The target was a KaiC-like domain-containing protein.

Target sequence: MSEGDVQRMPTGVADFDSILQGGLPKGSVVLLLGDVGGGGLEFALTSAAKIGIVKEFPDTRSFMLGDAGKAGVLPDKISYVTFSRSKEDILQEVKLSFNKDFYESLKGTLLFKDFSKDYFVHTVVPTNWLDSEESGLFSDKKNDGLLESMADFFDVNAPNSLVIIDSLTDLVVSESINFQDVIALLKGVQRMAKKWGAVFYVMLTDEILDRKRQQMVIDSVDGVLKFEWARFHHTSKRQRYLYVEKFMSVLPHLDQERIARFATLITAQSGFVVINTERVG

Starting minibinder sequence: GSLEEQIVFQARAYIANPGEKNEMVELAKKPNLKEIIKAMLKDLSDDELDSLQATVKSLIEEVDRETGDKDSDVSYFLKVVFLRVLIVKKKRAQ

All structures and binding changes described here were computed predictions, not measurements.

## Trial 1: K79F

Binder Lys79, in helix 5, rested against target Phe63 and was swapped for phenylalanine. The predicted verdict on K79F was an impaired binder, so the starting design remained the parent sequence. The new ring touched target Thr60, Phe63 and Met64, but binder Phe82 lost its contact with Phe63, suggesting that the binder's rings competed for one patch.

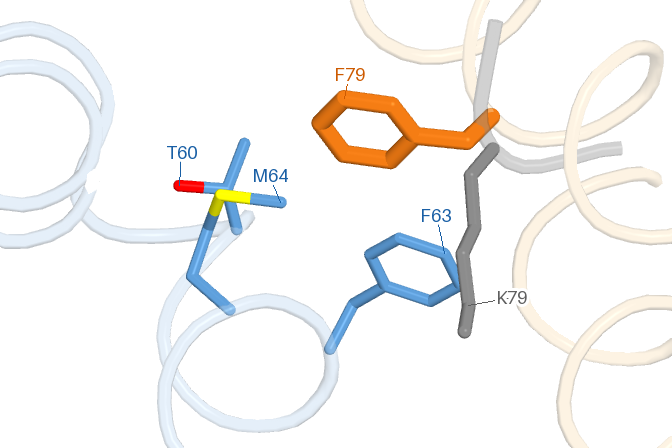
K79F beside target Thr60, Phe63 and Met64, with the old side chain gray, the new one orange and target residues blue. Throughout, dashed lines are the polar contacts of just the one model drawn; a bond that most other predictions lack is treated as absent in the text.

## Trial 2: K57F

Binder Lys57, in helix 4, had no lasting contact with the target. In the prediction, K57F seemed to bind more strongly than the parent sequence, and the swap was kept. The phenylalanine reached target Phe63, probably adding nonpolar contact that the flexible, charged lysine had not supplied.

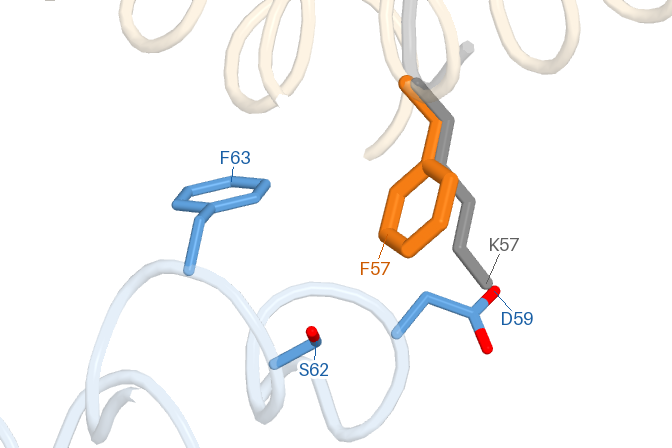
K57F with target Asp59, Ser62 and Phe63.

## Trial 3: K79L

Leucine replaced binder Lys79, which lay against target Phe63. Predicted affinity decreased sharply relative to the parent sequence, and lysine stayed. Leucine touched target Phe63 and Met64, so the contacts did not explain the size of the drop. With both nonpolar replacements faring worse, lysine's charge or flexibility may have mattered.

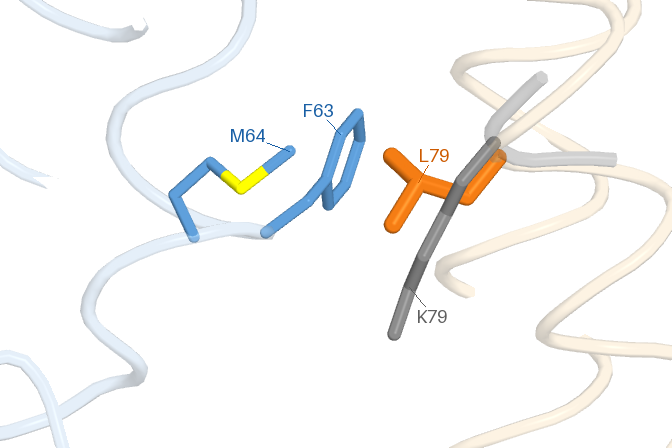
K79L with target Phe63 and Met64.

## Trial 4: F82Q

Binder Phe82, in helix 5, lay across Asp59, Thr60 and Phe63 on a target helix. For F82Q, binding was expected to be far weaker than the parent sequence's, and the swap was dropped. The variant could not be placed reliably on the target, leaving its contacts unknown. Polar glutamine probably could not replace the ring's broad nonpolar face.

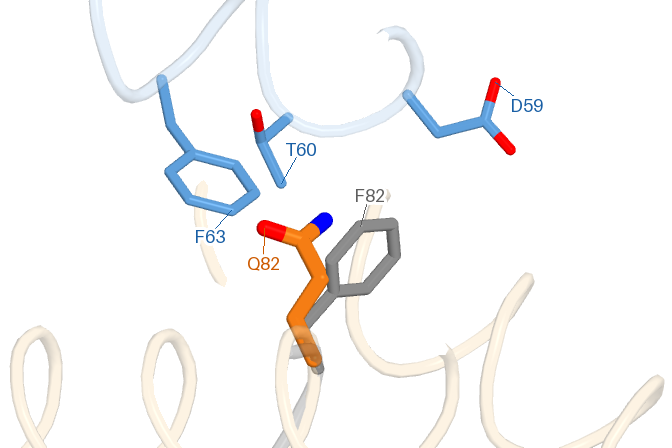
F82Q overlaid on the parent sequence's pose, with target Asp59, Thr60 and Phe63.

## Trial 5: F82Y

This swap added a hydroxyl to binder Phe82, the ring covering target Asp59, Thr60 and Phe63. F82Y was predicted to leave the binder less able to bind, and phenylalanine stayed. Tyrosine touched the same residues, and binder Asp73 gained a hydrogen bond to target Gln269. The contacts showed no clear cause, though partly burying the hydroxyl may have been costly.

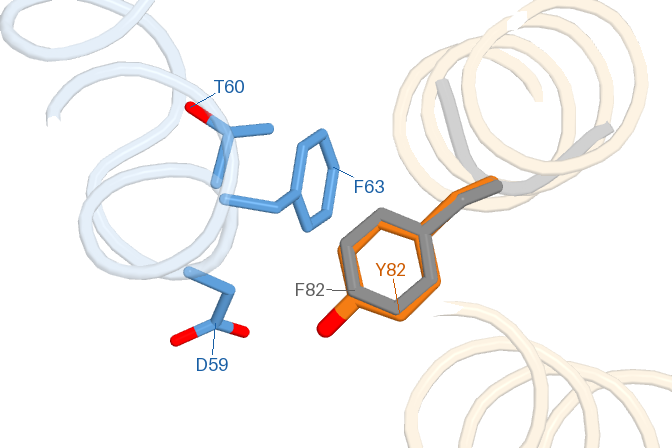
F82Y with target Asp59, Thr60 and Phe63.

## Trial 6: Q53I

Binder Gln53, in helix 4, formed a hydrogen bond with target Asp59. With Q53I, modelled binding was diminished, and the parent sequence stood. Isoleucine made no stable target contact, and a branched, nonpolar side chain was probably a poor neighbor for the charged aspartate.

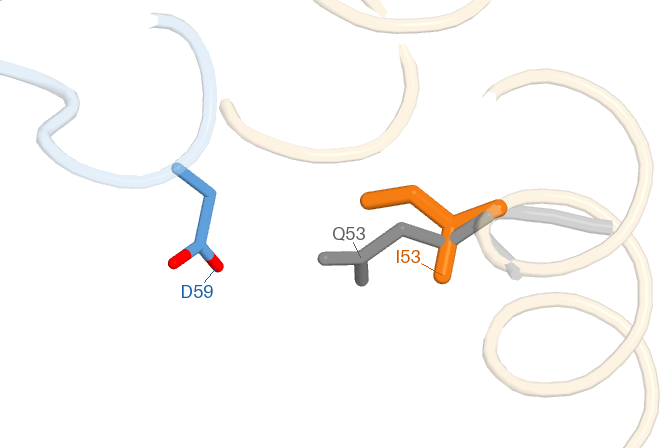
Q53I with target Asp59.

## Trial 7: Q53N

Binder Gln53, the hydrogen-bond partner of target Asp59, was shortened to asparagine. The computed verdict was a roughly equivalent binder, and glutamine stayed. Asparagine also lost contact with the target, so the hydrogen bond itself appeared dispensable. The contrast with isoleucine suggested that staying polar mattered more.

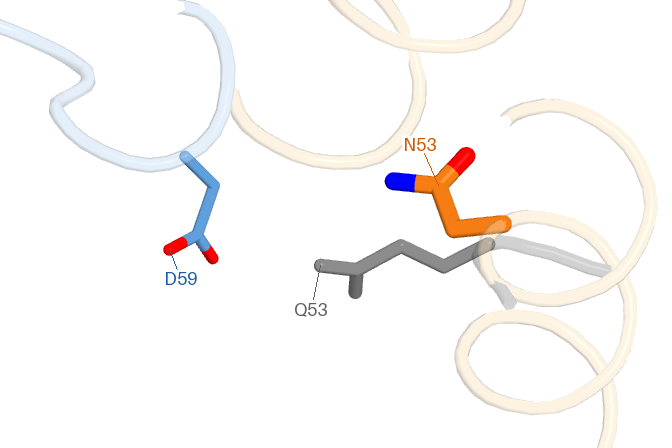
Q53N with target Asp59.

## Trial 8: I87F

Binder Ile87, in helix 5, leaned on Phe57 in a target loop. As modelled, I87F seemed to bind about as strongly as the parent sequence and was not adopted. The ring met the same target residue and no others, so either nonpolar side chain apparently sufficed.

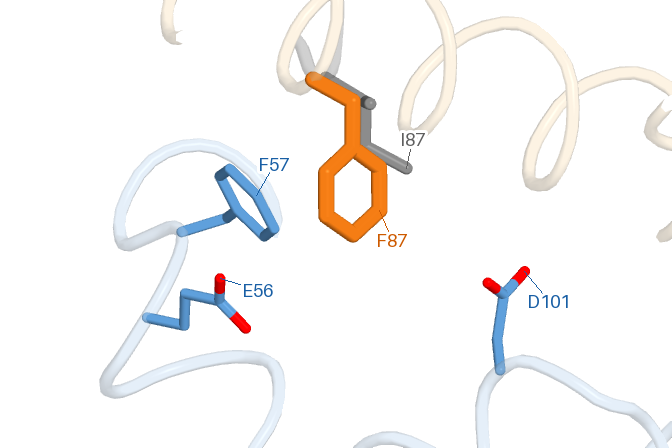
I87F with target Glu56, Phe57 and Asp101.

## Trial 9: F57V

Valine replaced the binder's own Phe57, which touched target Phe63. Computed affinity fell far below the parent sequence's, and phenylalanine was retained. Valine made no persistent target contact. It was probably too short to reach, and its branching near the backbone may also have suited helix 4 poorly.

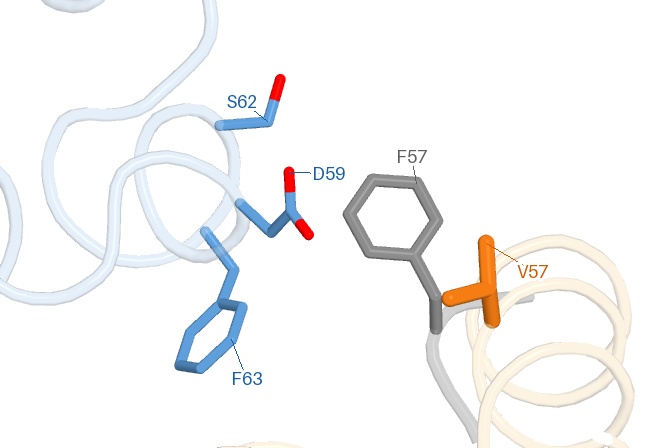
F57V with target Asp59, Ser62 and Phe63.

## Trial 10: D71Y

Asp71, in a binder loop, was hydrogen-bonded to target Ser270. For D71Y, binding was expected to be stronger, and this variant became the parent sequence. Tyrosine settled against Ser270 and Val273 in the target's strands, while binder Phe57 lost contact with target Phe63. The surface covered by the new ring likely outweighed both that loss and the missing hydrogen bond.

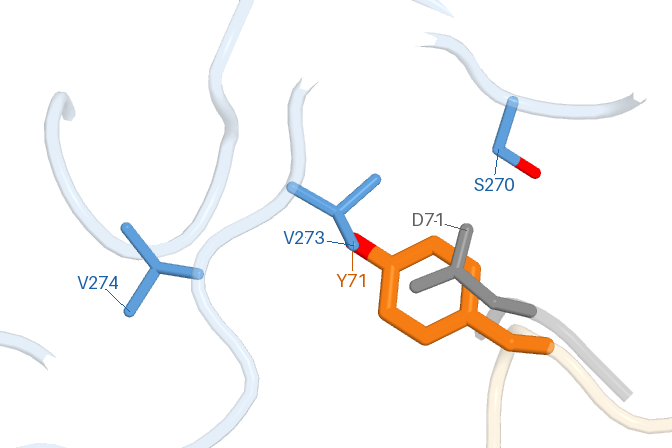
D71Y with target Ser270, Val273 and Val274.

## Trial 11: F57E

Binder Phe57, now resting against target Ser62, was swapped for glutamate. F57E was predicted to leave the binder about as able to bind as before, and it was not carried forward. Glutamate only grazed target Asp59. The ring may have mattered less with binder Tyr71 in place, and glutamate generally suits a helix better than valine does.

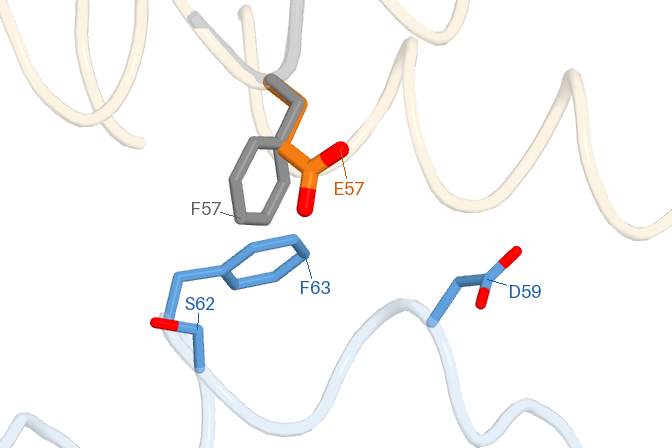
F57E with target Asp59, Ser62 and Phe63.

## Trial 12: K34R

Binder Lys34, in helix 3, formed a salt bridge with target Asp101. With K34R, predicted binding was enhanced, and the swap joined the parent sequence. Arginine kept the bridge, hydrogen-bonded to target Asn99 and lay along target Lys100 and Asp101. Binder Phe57 also regained contact with target Phe63. Arginine's broad, flat guanidinium group probably engaged this polar patch more fully than lysine's amine.

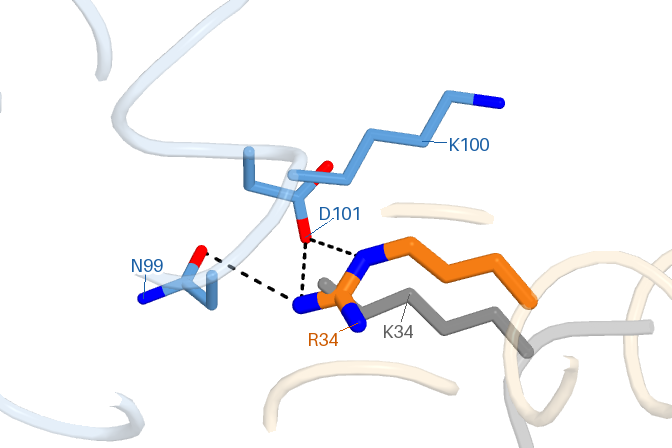
K34R with target Asn99, Lys100 and Asp101.

## Trial 13: F57Y

Tyrosine replaced binder Phe57, which now touched target Ser62 and Phe63. The predicted verdict was a comparable binder, and the parent sequence was unchanged. Tyrosine kept the contact with Phe63 but not Ser62, suggesting that a hydroxyl was tolerated here but added little.

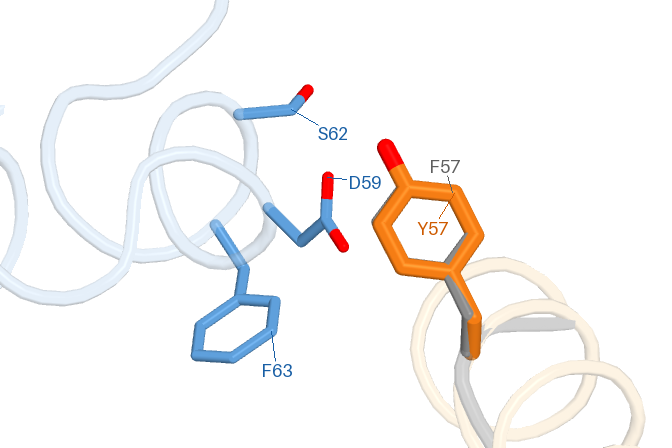
F57Y with target Asp59, Ser62 and Phe63.

## Trial 14: V80N

Binder Val80, in helix 5, made no consistent target contact. In the prediction, V80N seemed to bind less strongly than the parent sequence, so valine stayed. Asparagine just brushed target Asp101. Binder Arg34 gained a salt bridge to target Glu104 but lost its hydrogen bond to Asn99 and its close fit against Asp101, so the swap may have acted by disturbing the arginine.

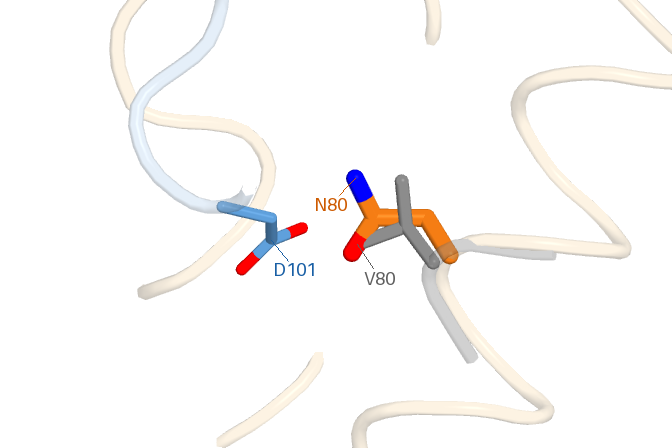
V80N with target Asp101.

## The final design

The best design carried K57F, D71Y and K34R. It was predicted to bind far better than the start, with a confidently modelled interface.

Final sequence: GSLEEQIVFQARAYIANPGEKNEMVELAKKPNLREIIKAMLKDLSDDELDSLQATVFSLIEEVDRETGDKYSDVSYFLKVVFLRVLIVKKKRAQ

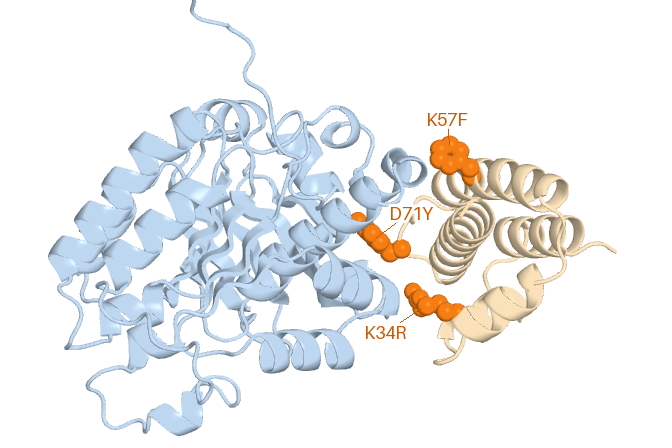
The final complex, with the target pale blue, the binder pale orange and the side chains changed from the start as orange spheres.

## What the target wanted

The predictions favored a largely nonpolar center on binder helix 5, with Phe82 across target Asp59, Thr60 and Phe63, and Leu83, Leu86 and Ile87 around target Phe57. Binder position 87 also accepted phenylalanine. Beyond this center, they favored tyrosine at binder position 71, against target Ser270 and Val273, and arginine at binder position 34, beside target Asn99 and Asp101. An aromatic ring suited binder position 57, near target Phe63, although glutamate did about as well in one Tyr71-bearing variant.

Elsewhere on the binder, the predictions favored keeping Lys79, Val80 and a polar amide at position 53. They disfavored glutamine or tyrosine at 82, leucine or phenylalanine at 79, valine at 57, isoleucine at 53 and asparagine at 80.